# A nanobody on a Mycobacterium tail terminator

The binder covers a surface of the tail terminator where beta strands meet two stretches of loop, mixing exposed hydrophobic side chains with polar and acidic ones. Every structure and outcome here is a computed estimate, and nothing has been measured.

The target, possibly one domain of the full protein: MTIPILGTPSAYRLTRNYFLAECPARGWPTNFEQRVPDPLPSGRRFWTCELLNTVKPLRFTSSQLLQLRYYDPNGARAEQIAFDAWELWQVMPSFGLVQDVEHAGGPTSQKDPDYPDLERYVITAWVTVVNTNPVITP

The starting nanobody: EVQLVESGGGLVQTGGSLRLSCTASGSGIDLGAMGWYRQVPGTQYELVAGIGINGFALYEDSVKGRFTISRDNAKNTLYLQMNSLKPEDTGMYYCAGFNKRTRTDSWGQGTQVTVSS

Here is the predicted structure of the unmutated complex.
């Protein structure tokens, strides 16, 4: 019998899909990738999100530490959107796979030295998910 | 600190049923995922069933359809209903829970389940 490979859902992709579904109605940018886009999008407003750490509580779940970043040339708008984004993120729907979104840091202003003309706000959270393939669980 | 205490184990004949309970006690209880694990003599620990904070449940293939995991978050209690028991289900059953405050797993002391022919 071949040992099945456990299917760990990507908290990054779940978070990205959630934000992209919500962003248009709020007038928020829809550029949302792991790295700063090259070239920068028109208006120079965009998101990045990076996986910082993963732990596996009780082996059948995965808790993934994500850093969500919002870039905007306008500081007041950047601050408001960052606080609203945290409110949105913490209520990400629990459709079985997403068990919890736990605050770990932010929103805080943290300039990106490679983009001195942009403001950047950073939010960090643990997103806990259950493995998607019950057949793979031990 | 959170302590997990199992109960409900015992001796039962093949085809019988048992219900295991696991109650968390301590200050500041904040448990995420929980699960039942078992160890049979000469083997590694194995996950029997797991359950997320929102009730999403997973089962080992050999117990699907026979065992049901559930939790009562208000009582900080985890359950395992075990039906159609087989001698192969004999082992020490452990309750485990993810302690969100310490971000570590907590384990009970175990309860013995013995299934006779």
């Amino acid at each position: 019998m071949t040992i099945p490979i456990l299917g760990t859902p990507s908290a990054y992709r779940l978070t990205r899909n959630y934000f992209l579904a919500e962003c248009p109605a709020r007038g928020w940018p829809t550029n949302f990738e792991q790295r700063v886009p090259d070239p920068l999008p028109s208006g120079r407003r965009f998101w990045t999100c990076e996986l910082l750490n993963t732990v596996k509580p009780l082996r059948f779940t995965s808790s993934q530490l994500l850093q969500l970043r919002y870039y905007d040339p306008n500081g007041a708008r950047a601050e408001q959107i960052a606080f609203d984004a945290w409110e949105l993120w913490q209520v990400m729907p629990s459709f079985g796979l997403v068990q919890d979104v736990e605050h770990a840091g932010g929103p805080t202003s943290q300039k990106d030295p490679d983009y001195p003309d942009l403001e950047r706000y950073v939010i960090t959270a643990w997103v806990t998910v259950v493995n998607t393939n019950p057949v793979i669980t031990p | 600190e959170v302590q997990l205490v199992e109960s409900g184990g015992g001796l039962v004949q093949t085809g019988g049923s048992l219900r295991l309970s696991c109650t968390a006690s301590g200050s500041g209880i904040d448990l995420g995922a929980m699960g039942w694990y078992r160890q049979v003599p000469g083997t590694q620990y194995e996950l029997v069933a797991g359950i997320g904070i929102n009730g999403f449940a997973l089962y080992e293939d050999s117990v699907k359809g026979r065992f049901t995991i559930s939790r009562d978050n208000a009582k900080n209690t985890l359950y395992l209903q075990m039906n159609s028991l087989k001698p192969e289900d004999t082992g020490m059953y452990y309750c485990a829970g993810f302690n969100k405050r310490t971000r570590t797993d907590s384990w009970g002391q175990g309860t013995q389940v013995t299934v006779s022919s």

Numbering is sequential along each chain, without an antibody scheme. Swaps are always in the binder, and each trial builds on and is compared with the best design so far.

## CDR1 and CDR2 against the target's loops

What happens when F changes to G at position 56, in CDR2? The variant is predicted to bind worse. The ring rests on target G96 and V130, whereas glycine only grazes target Q99. The binder shifts, and its Y37 loses a hydrogen bond to the backbone of target L58.

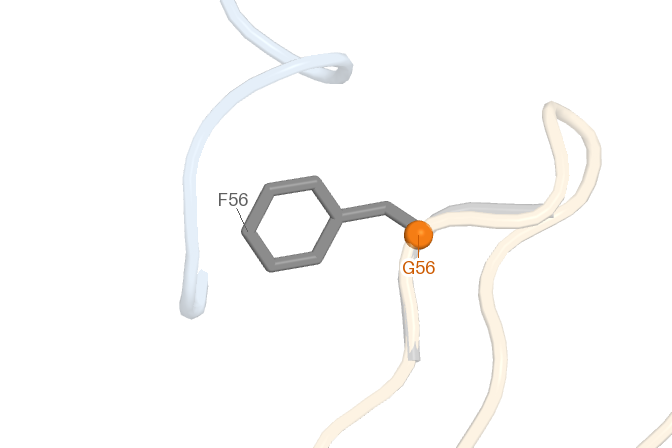
F to G at position 56, with the old binder overlaid on the new pose and no target residue close enough to draw; close-ups show old side chains gray, new ones orange and target residues blue. Throughout, dashed lines are the polar contacts of just the one model drawn; a bond that most other predictions lack is treated as absent in the text.

What about A to G at position 33, in CDR1? Predicted binding is reduced. Alanine's methyl group touches target F60, and the glycine variant has no reliable pose. Lost packing or a floppier backbone could be responsible.

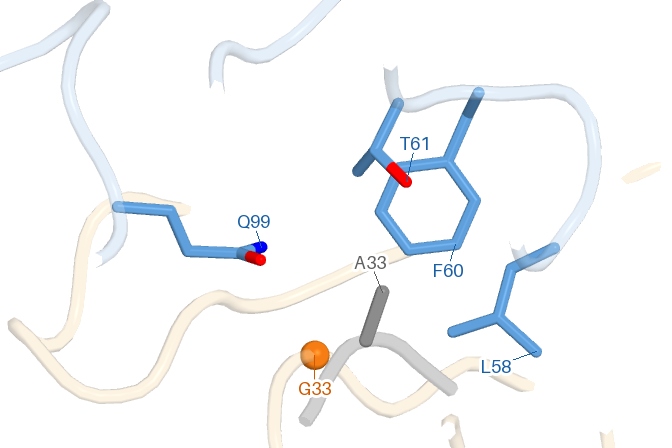
A to G at position 33, beside target L58, F60, T61 and Q99.

How do F to I at position 56 and L to V at position 58, both in CDR2, fare together? Predicted binding is about the same, and neither is kept. Binder I56 retains target G96 but gives up V130, while binder V58 meets target F60 as leucine did. Smaller hydrophobic groups appear adequate here.

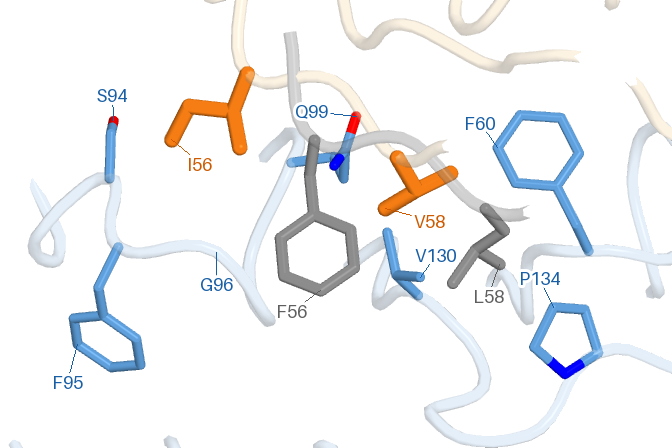
F to I at position 56 and L to V at position 58, near target F60, G96 and V130.

What follows from A to P at position 33 with G to A at position 50, in CDR2? The pair underperforms in silico. Proline extends beyond target F60 to T61, Q99, T128 and V130, and binder A50 presses on F60, which glycine only skimmed. However, the pose moves, and binder N54, L58 and K100 lose packing against target Q99, F60 and E102, respectively. The new contacts may come at the expense of the old.

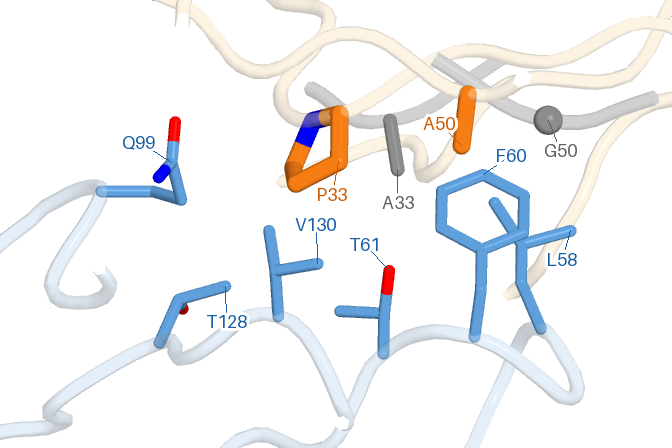
A to P at position 33 and G to A at position 50, near target F60, T61, Q99, T128 and V130.

And A to G at position 33 with I to T at position 53, in CDR2? This is computed to be unfavorable. With no dependable pose, neither alanine's contact with target F60 nor isoleucine's backbone hydrogen bond to target Q99 can be followed. The glycine swap already fares worse alone, so threonine's role is unclear.

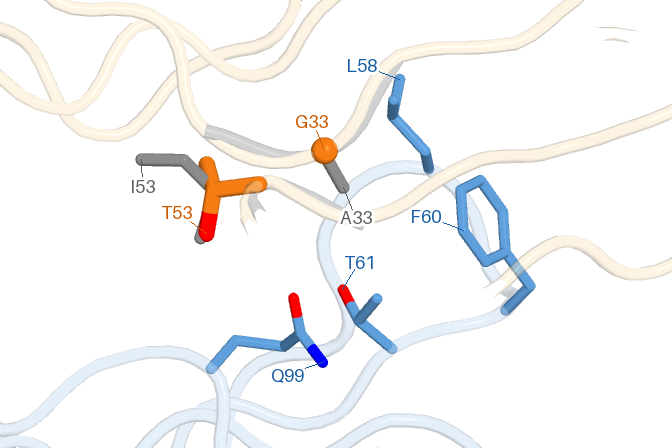
I to T at position 53 and A to G at position 33, overlaid on the earlier pose near target L58, F60, T61 and Q99.

## Around the target's P57 to F60 loop

What does F to I at position 98, in CDR3, do? Predicted binding drops sharply. Phenylalanine lies against target P57, and the isoleucine variant cannot be placed with confidence. Aromatic faces stack well on proline, which a branched side chain may be unable to imitate.

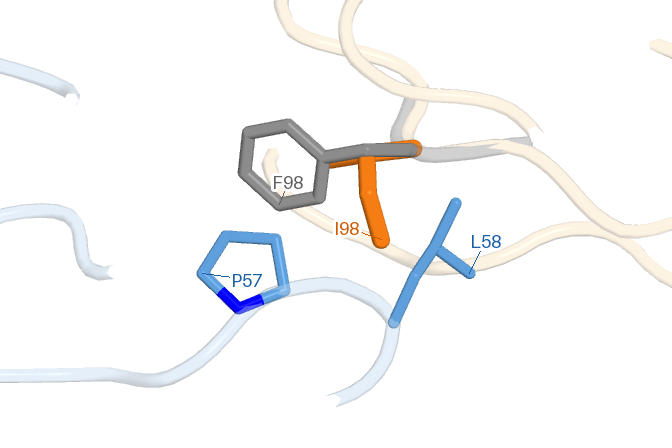
F to I at position 98, overlaid on the earlier pose beside target P57 and L58.

How does L to E at position 58 turn out? It is predicted to bind worse. Binder L58 packs against target F60, but glutamate merely brushes target V130 in a shifted pose. A charge is probably a poor match for these nonpolar neighbours.

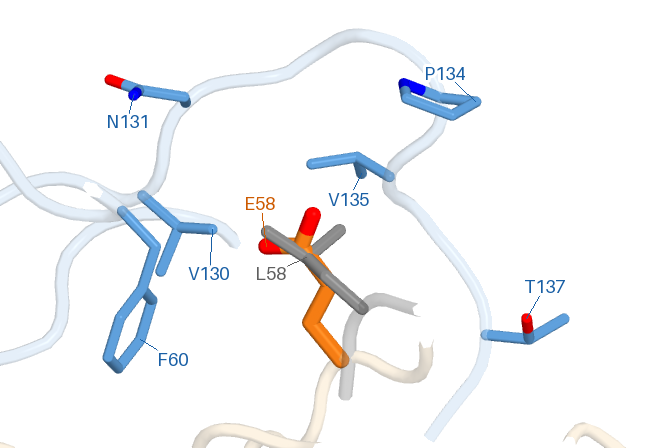
L to E at position 58, near target F60 and V130.

What comes of A to V at position 33? It outperforms in silico and becomes the best design so far. The pose adjusts, and valine trades alanine's contact with target F60 for P57, L58, T61 and Q99. Binder G52 gains a backbone hydrogen bond to target Q99, binder A96 reaches target L58, and binder F56 exchanges target V130 for S94. Valine seems to fill space that alanine leaves open.

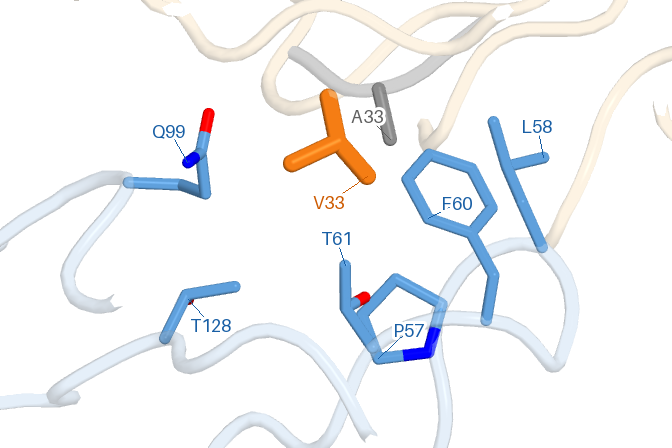
A to V at position 33, among target P57, L58, F60, T61 and Q99.

## Across the three CDRs

What is the effect of N to R at position 54, in CDR2, with F to V at position 56? Predicted binding is essentially unchanged, so neither is adopted. Asparagine only skims the target in this design, while arginine hydrogen-bonds to the backbone of target Q90 and M92 and leans on Q99. Binder V56 touches target Q99 in place of the ring's contact with S94. Gains and losses may cancel.

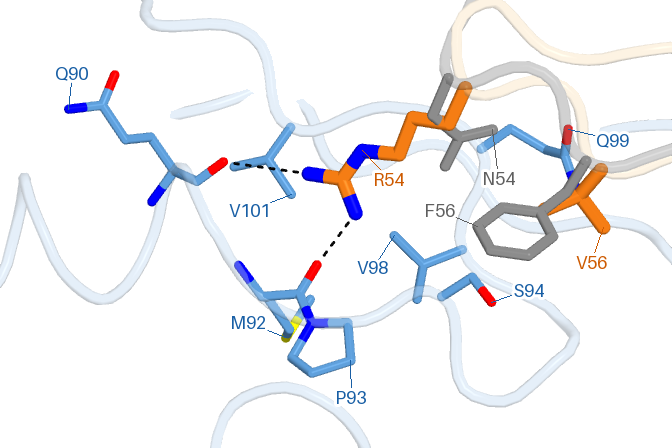
N to R at position 54 and F to V at position 56, near target Q90, M92, S94 and Q99.

How about G to W at position 35, in CDR1, with F to D at position 56? The pair is predicted to bind much worse, with no trustworthy pose. Binder G35 sits just beside target L58, where tryptophan may not fit, and aspartate puts a charge where a ring met target S94. Either could be the cause.

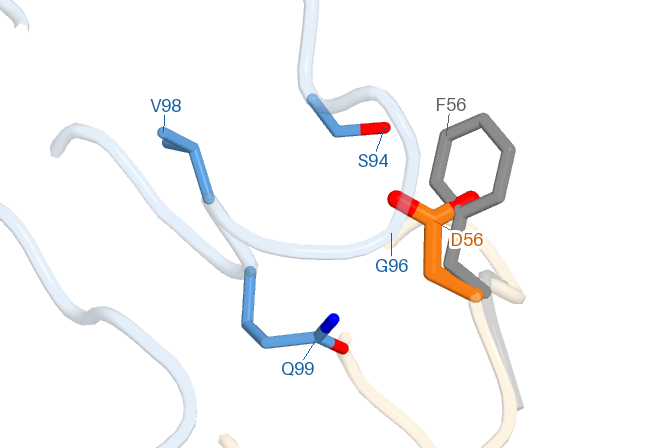
F to D at position 56, overlaid on the earlier pose near target S94, G96, V98 and Q99.

What results from L to I at position 58 with K to R at position 100, in CDR3? Predicted binding is improved, and both carry forward. Each keeps its predecessor's partners: binder I58 packs on target F60 and V130, and binder R100 forms a salt bridge with target D100 and rests against E102. Binder V33 picks up target F60, and binder I53 gains a hydrogen bond between its backbone and that of target Q99. A subtly better fit is plausible, but neither swap can be credited alone.

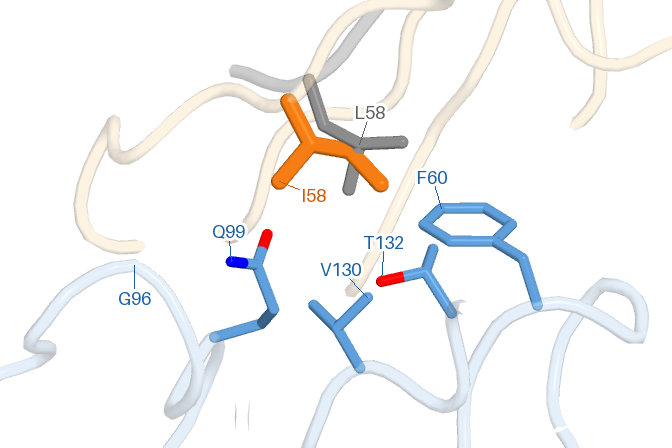
L to I at position 58, near target F60 and V130.

Where does D to N at position 30, in CDR1, lead? Predicted binding stays about level, and aspartate remains. The swap removes a negative charge near target E102, leaving an asparagine with no lasting target contact. Binder R100 gains a salt bridge with E102, while binder V33 loses target T61. The repulsion apparently costs little.

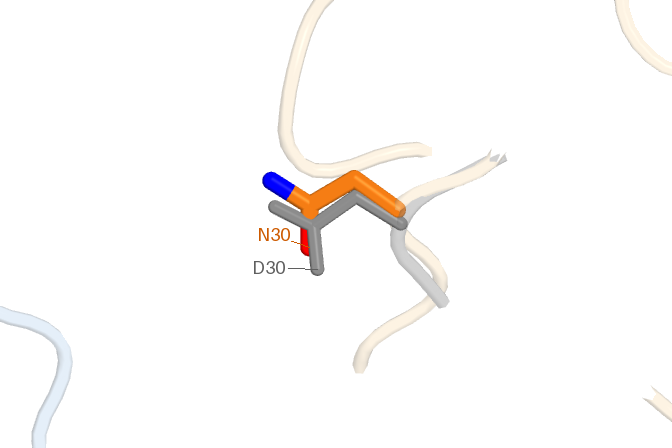
D to N at position 30, with no target residue close enough to draw.

What happens with V to N at position 33? It is computed to be strongly unfavorable. Valine nestles against target L58, F60 and T61, whereas asparagine makes only glancing contacts, and binder A96 loses target L58. The residues are similar in size, so the amide's polarity is the likely problem.

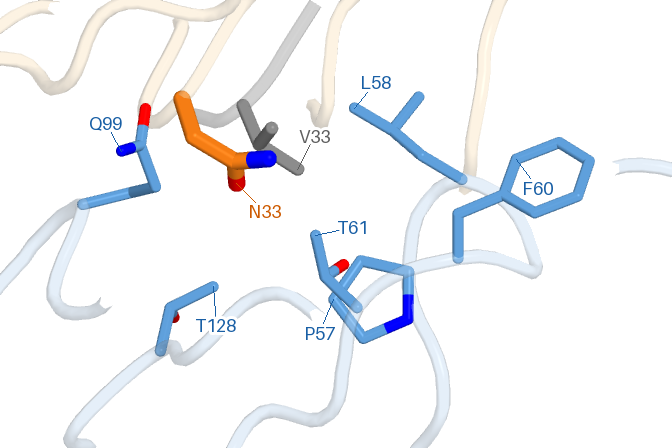
V to N at position 33, near target L58, F60, T61, Q99 and T128.

How do I to W at position 58 and F to L at position 98 fare? They underperform badly in silico, yielding no reliable pose. Binder I58 had fitted against target F60 and V130, and binder F98 against target P57 and L58. Tryptophan may be too bulky, and the result also fits the earlier cost of removing the ring at 98.

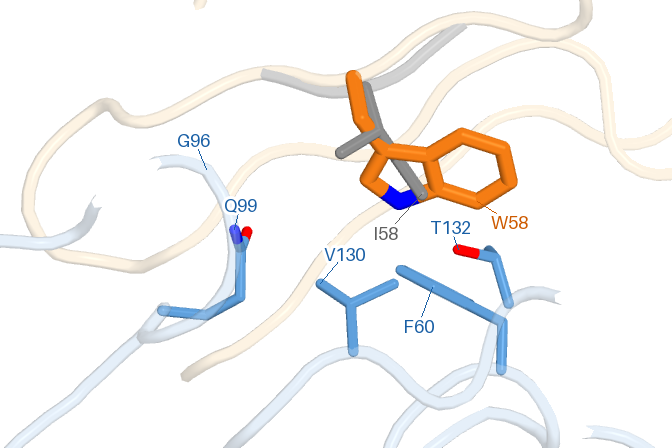
I to W at position 58, overlaid on the earlier pose near target F60 and V130.

## Around the target's Q99 and D100

What about G to R at position 52, in CDR2, with G to A at position 97, in CDR3? Predicted binding is greatly reduced. Arginine replaces glycine's backbone hydrogen bond to target Q99 with bonds to the backbone of target P93 and V98. Position 97 hardly contacts the target either way. The pose moves and binder I53 loses target Q99 and D100, suggesting that a side chain at 52 displaces the loop.

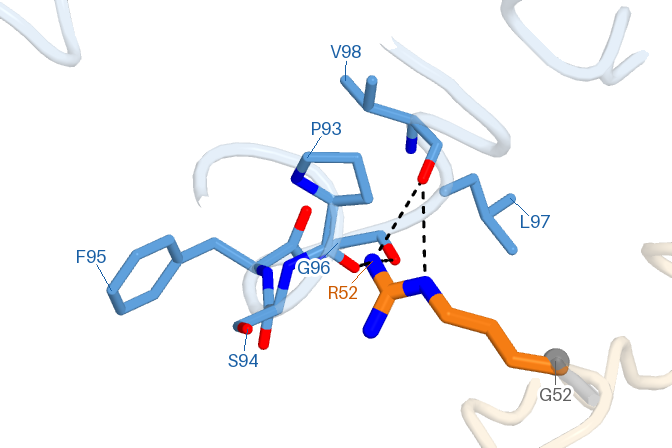
G to R at position 52, with the old binder overlaid on the new pose near target P93 and V98.

What follows from G to D at position 52 with R to K at position 100? The pair is predicted to bind far worse. Aspartate leans on target Q99 without glycine's hydrogen bond, the pose shifts, and binder I53 again loses target Q99 and D100. Lysine preserves arginine's contacts with target D100 and E102, so suspicion falls mainly on position 52.

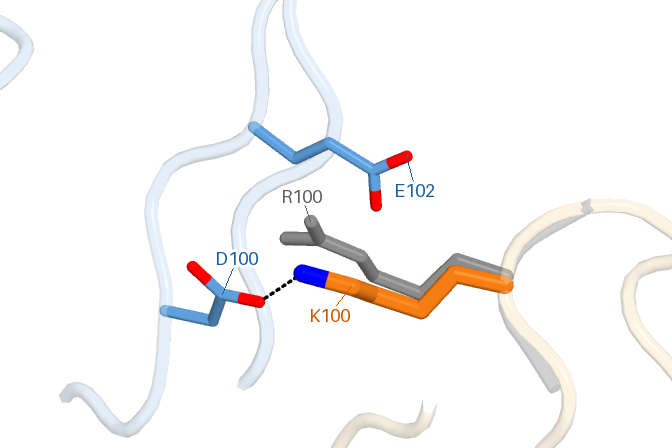
R to K at position 100, beside target D100 and E102.

What is the effect of I to P at position 53 with G to V at position 97? The pair is computed to be favorable, and both are kept. Proline retains isoleucine's packing on target D100 but not its backbone hydrogen bond to Q99. Binder V97, like glycine, only grazes target L58, while binder V33 exchanges target F60 for Q99. The contacts do not explain the gain, though either swap might stiffen its loop.

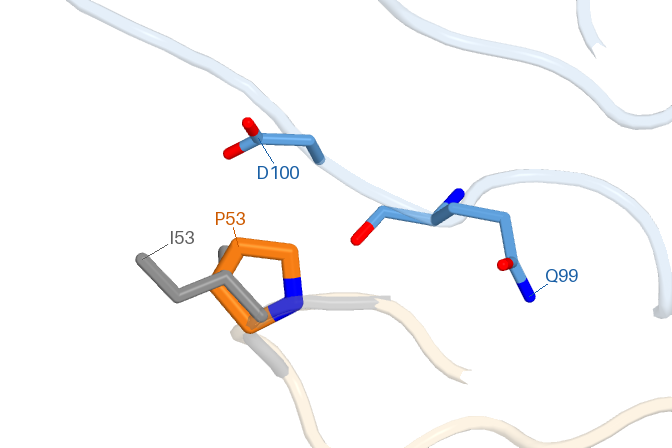
I to P at position 53, beside target Q99 and D100.

How does G to I at position 32, in CDR1, with N to D at position 54 turn out? Predicted binding falls steeply. Isoleucine packs on target D100, which glycine barely reached, but binder P53 loses that contact. Asparagine had hydrogen-bonded to the backbone of target V98 and touched Q99, whereas aspartate holds no steady contact. Aspartate lacks the amide's hydrogen-bond donor and adds charge near an acidic patch, although isoleucine may share the blame.

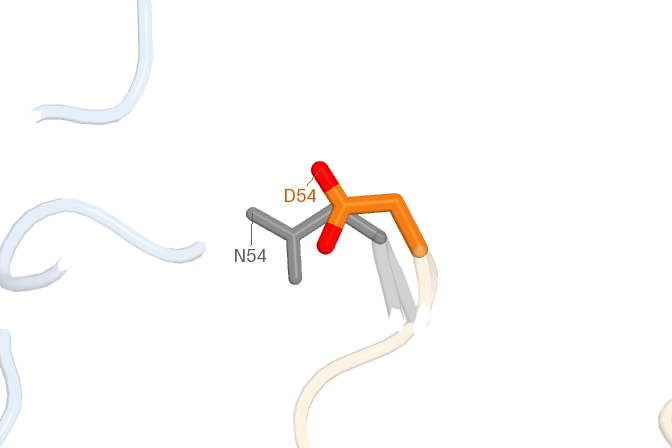
N to D at position 54, with the old binder overlaid on the new pose and no target residue close enough to draw.

## What this surface asks of a binder

The best design overall carries A to V at position 33, I to P at 53, L to I at 58, G to V at 97 and K to R at 100. It is predicted to bind far better than the start, with a confidently modelled interface.

Its sequence: EVQLVESGGGLVQTGGSLRLSCTASGSGIDLGVMGWYRQVPGTQYELVAGIGPNGFAIYEDSVKGRFTISRDNAKNTLYLQMNSLKPEDTGMYYCAVFNRRTRTDSWGQGTQVTVSS

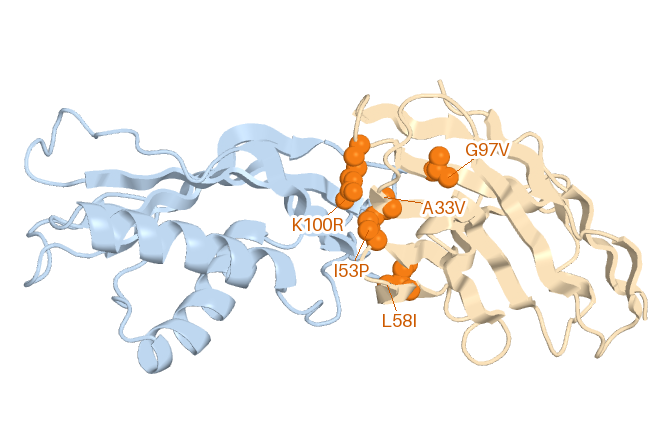
The whole final complex, with the target pale blue, the binder pale orange and side chains that differ from the start as orange spheres.

The predictions favor hydrophobic cover for target P57, L58, F60 and V130: valine at binder position 33, a medium aliphatic side chain at 58 and phenylalanine at 98. Binder Y37 and D105, never varied, hydrogen-bond to the backbone of target L58.

Near target Q99, they favor glycine at binder position 52, a hydrogen-bond donor at 54 and a hydrophobic group at 56. Positive side chains at binder positions 100 and 103 complement target D100 and E102.

The predictions argue against glycine or asparagine at binder position 33, glycine at 56, glutamate at 58 and losing the ring at 98. On the less certain evidence of paired swaps, they also discourage charged side chains at 52, aspartate at 54 or 56, and tryptophan at 35 or 58.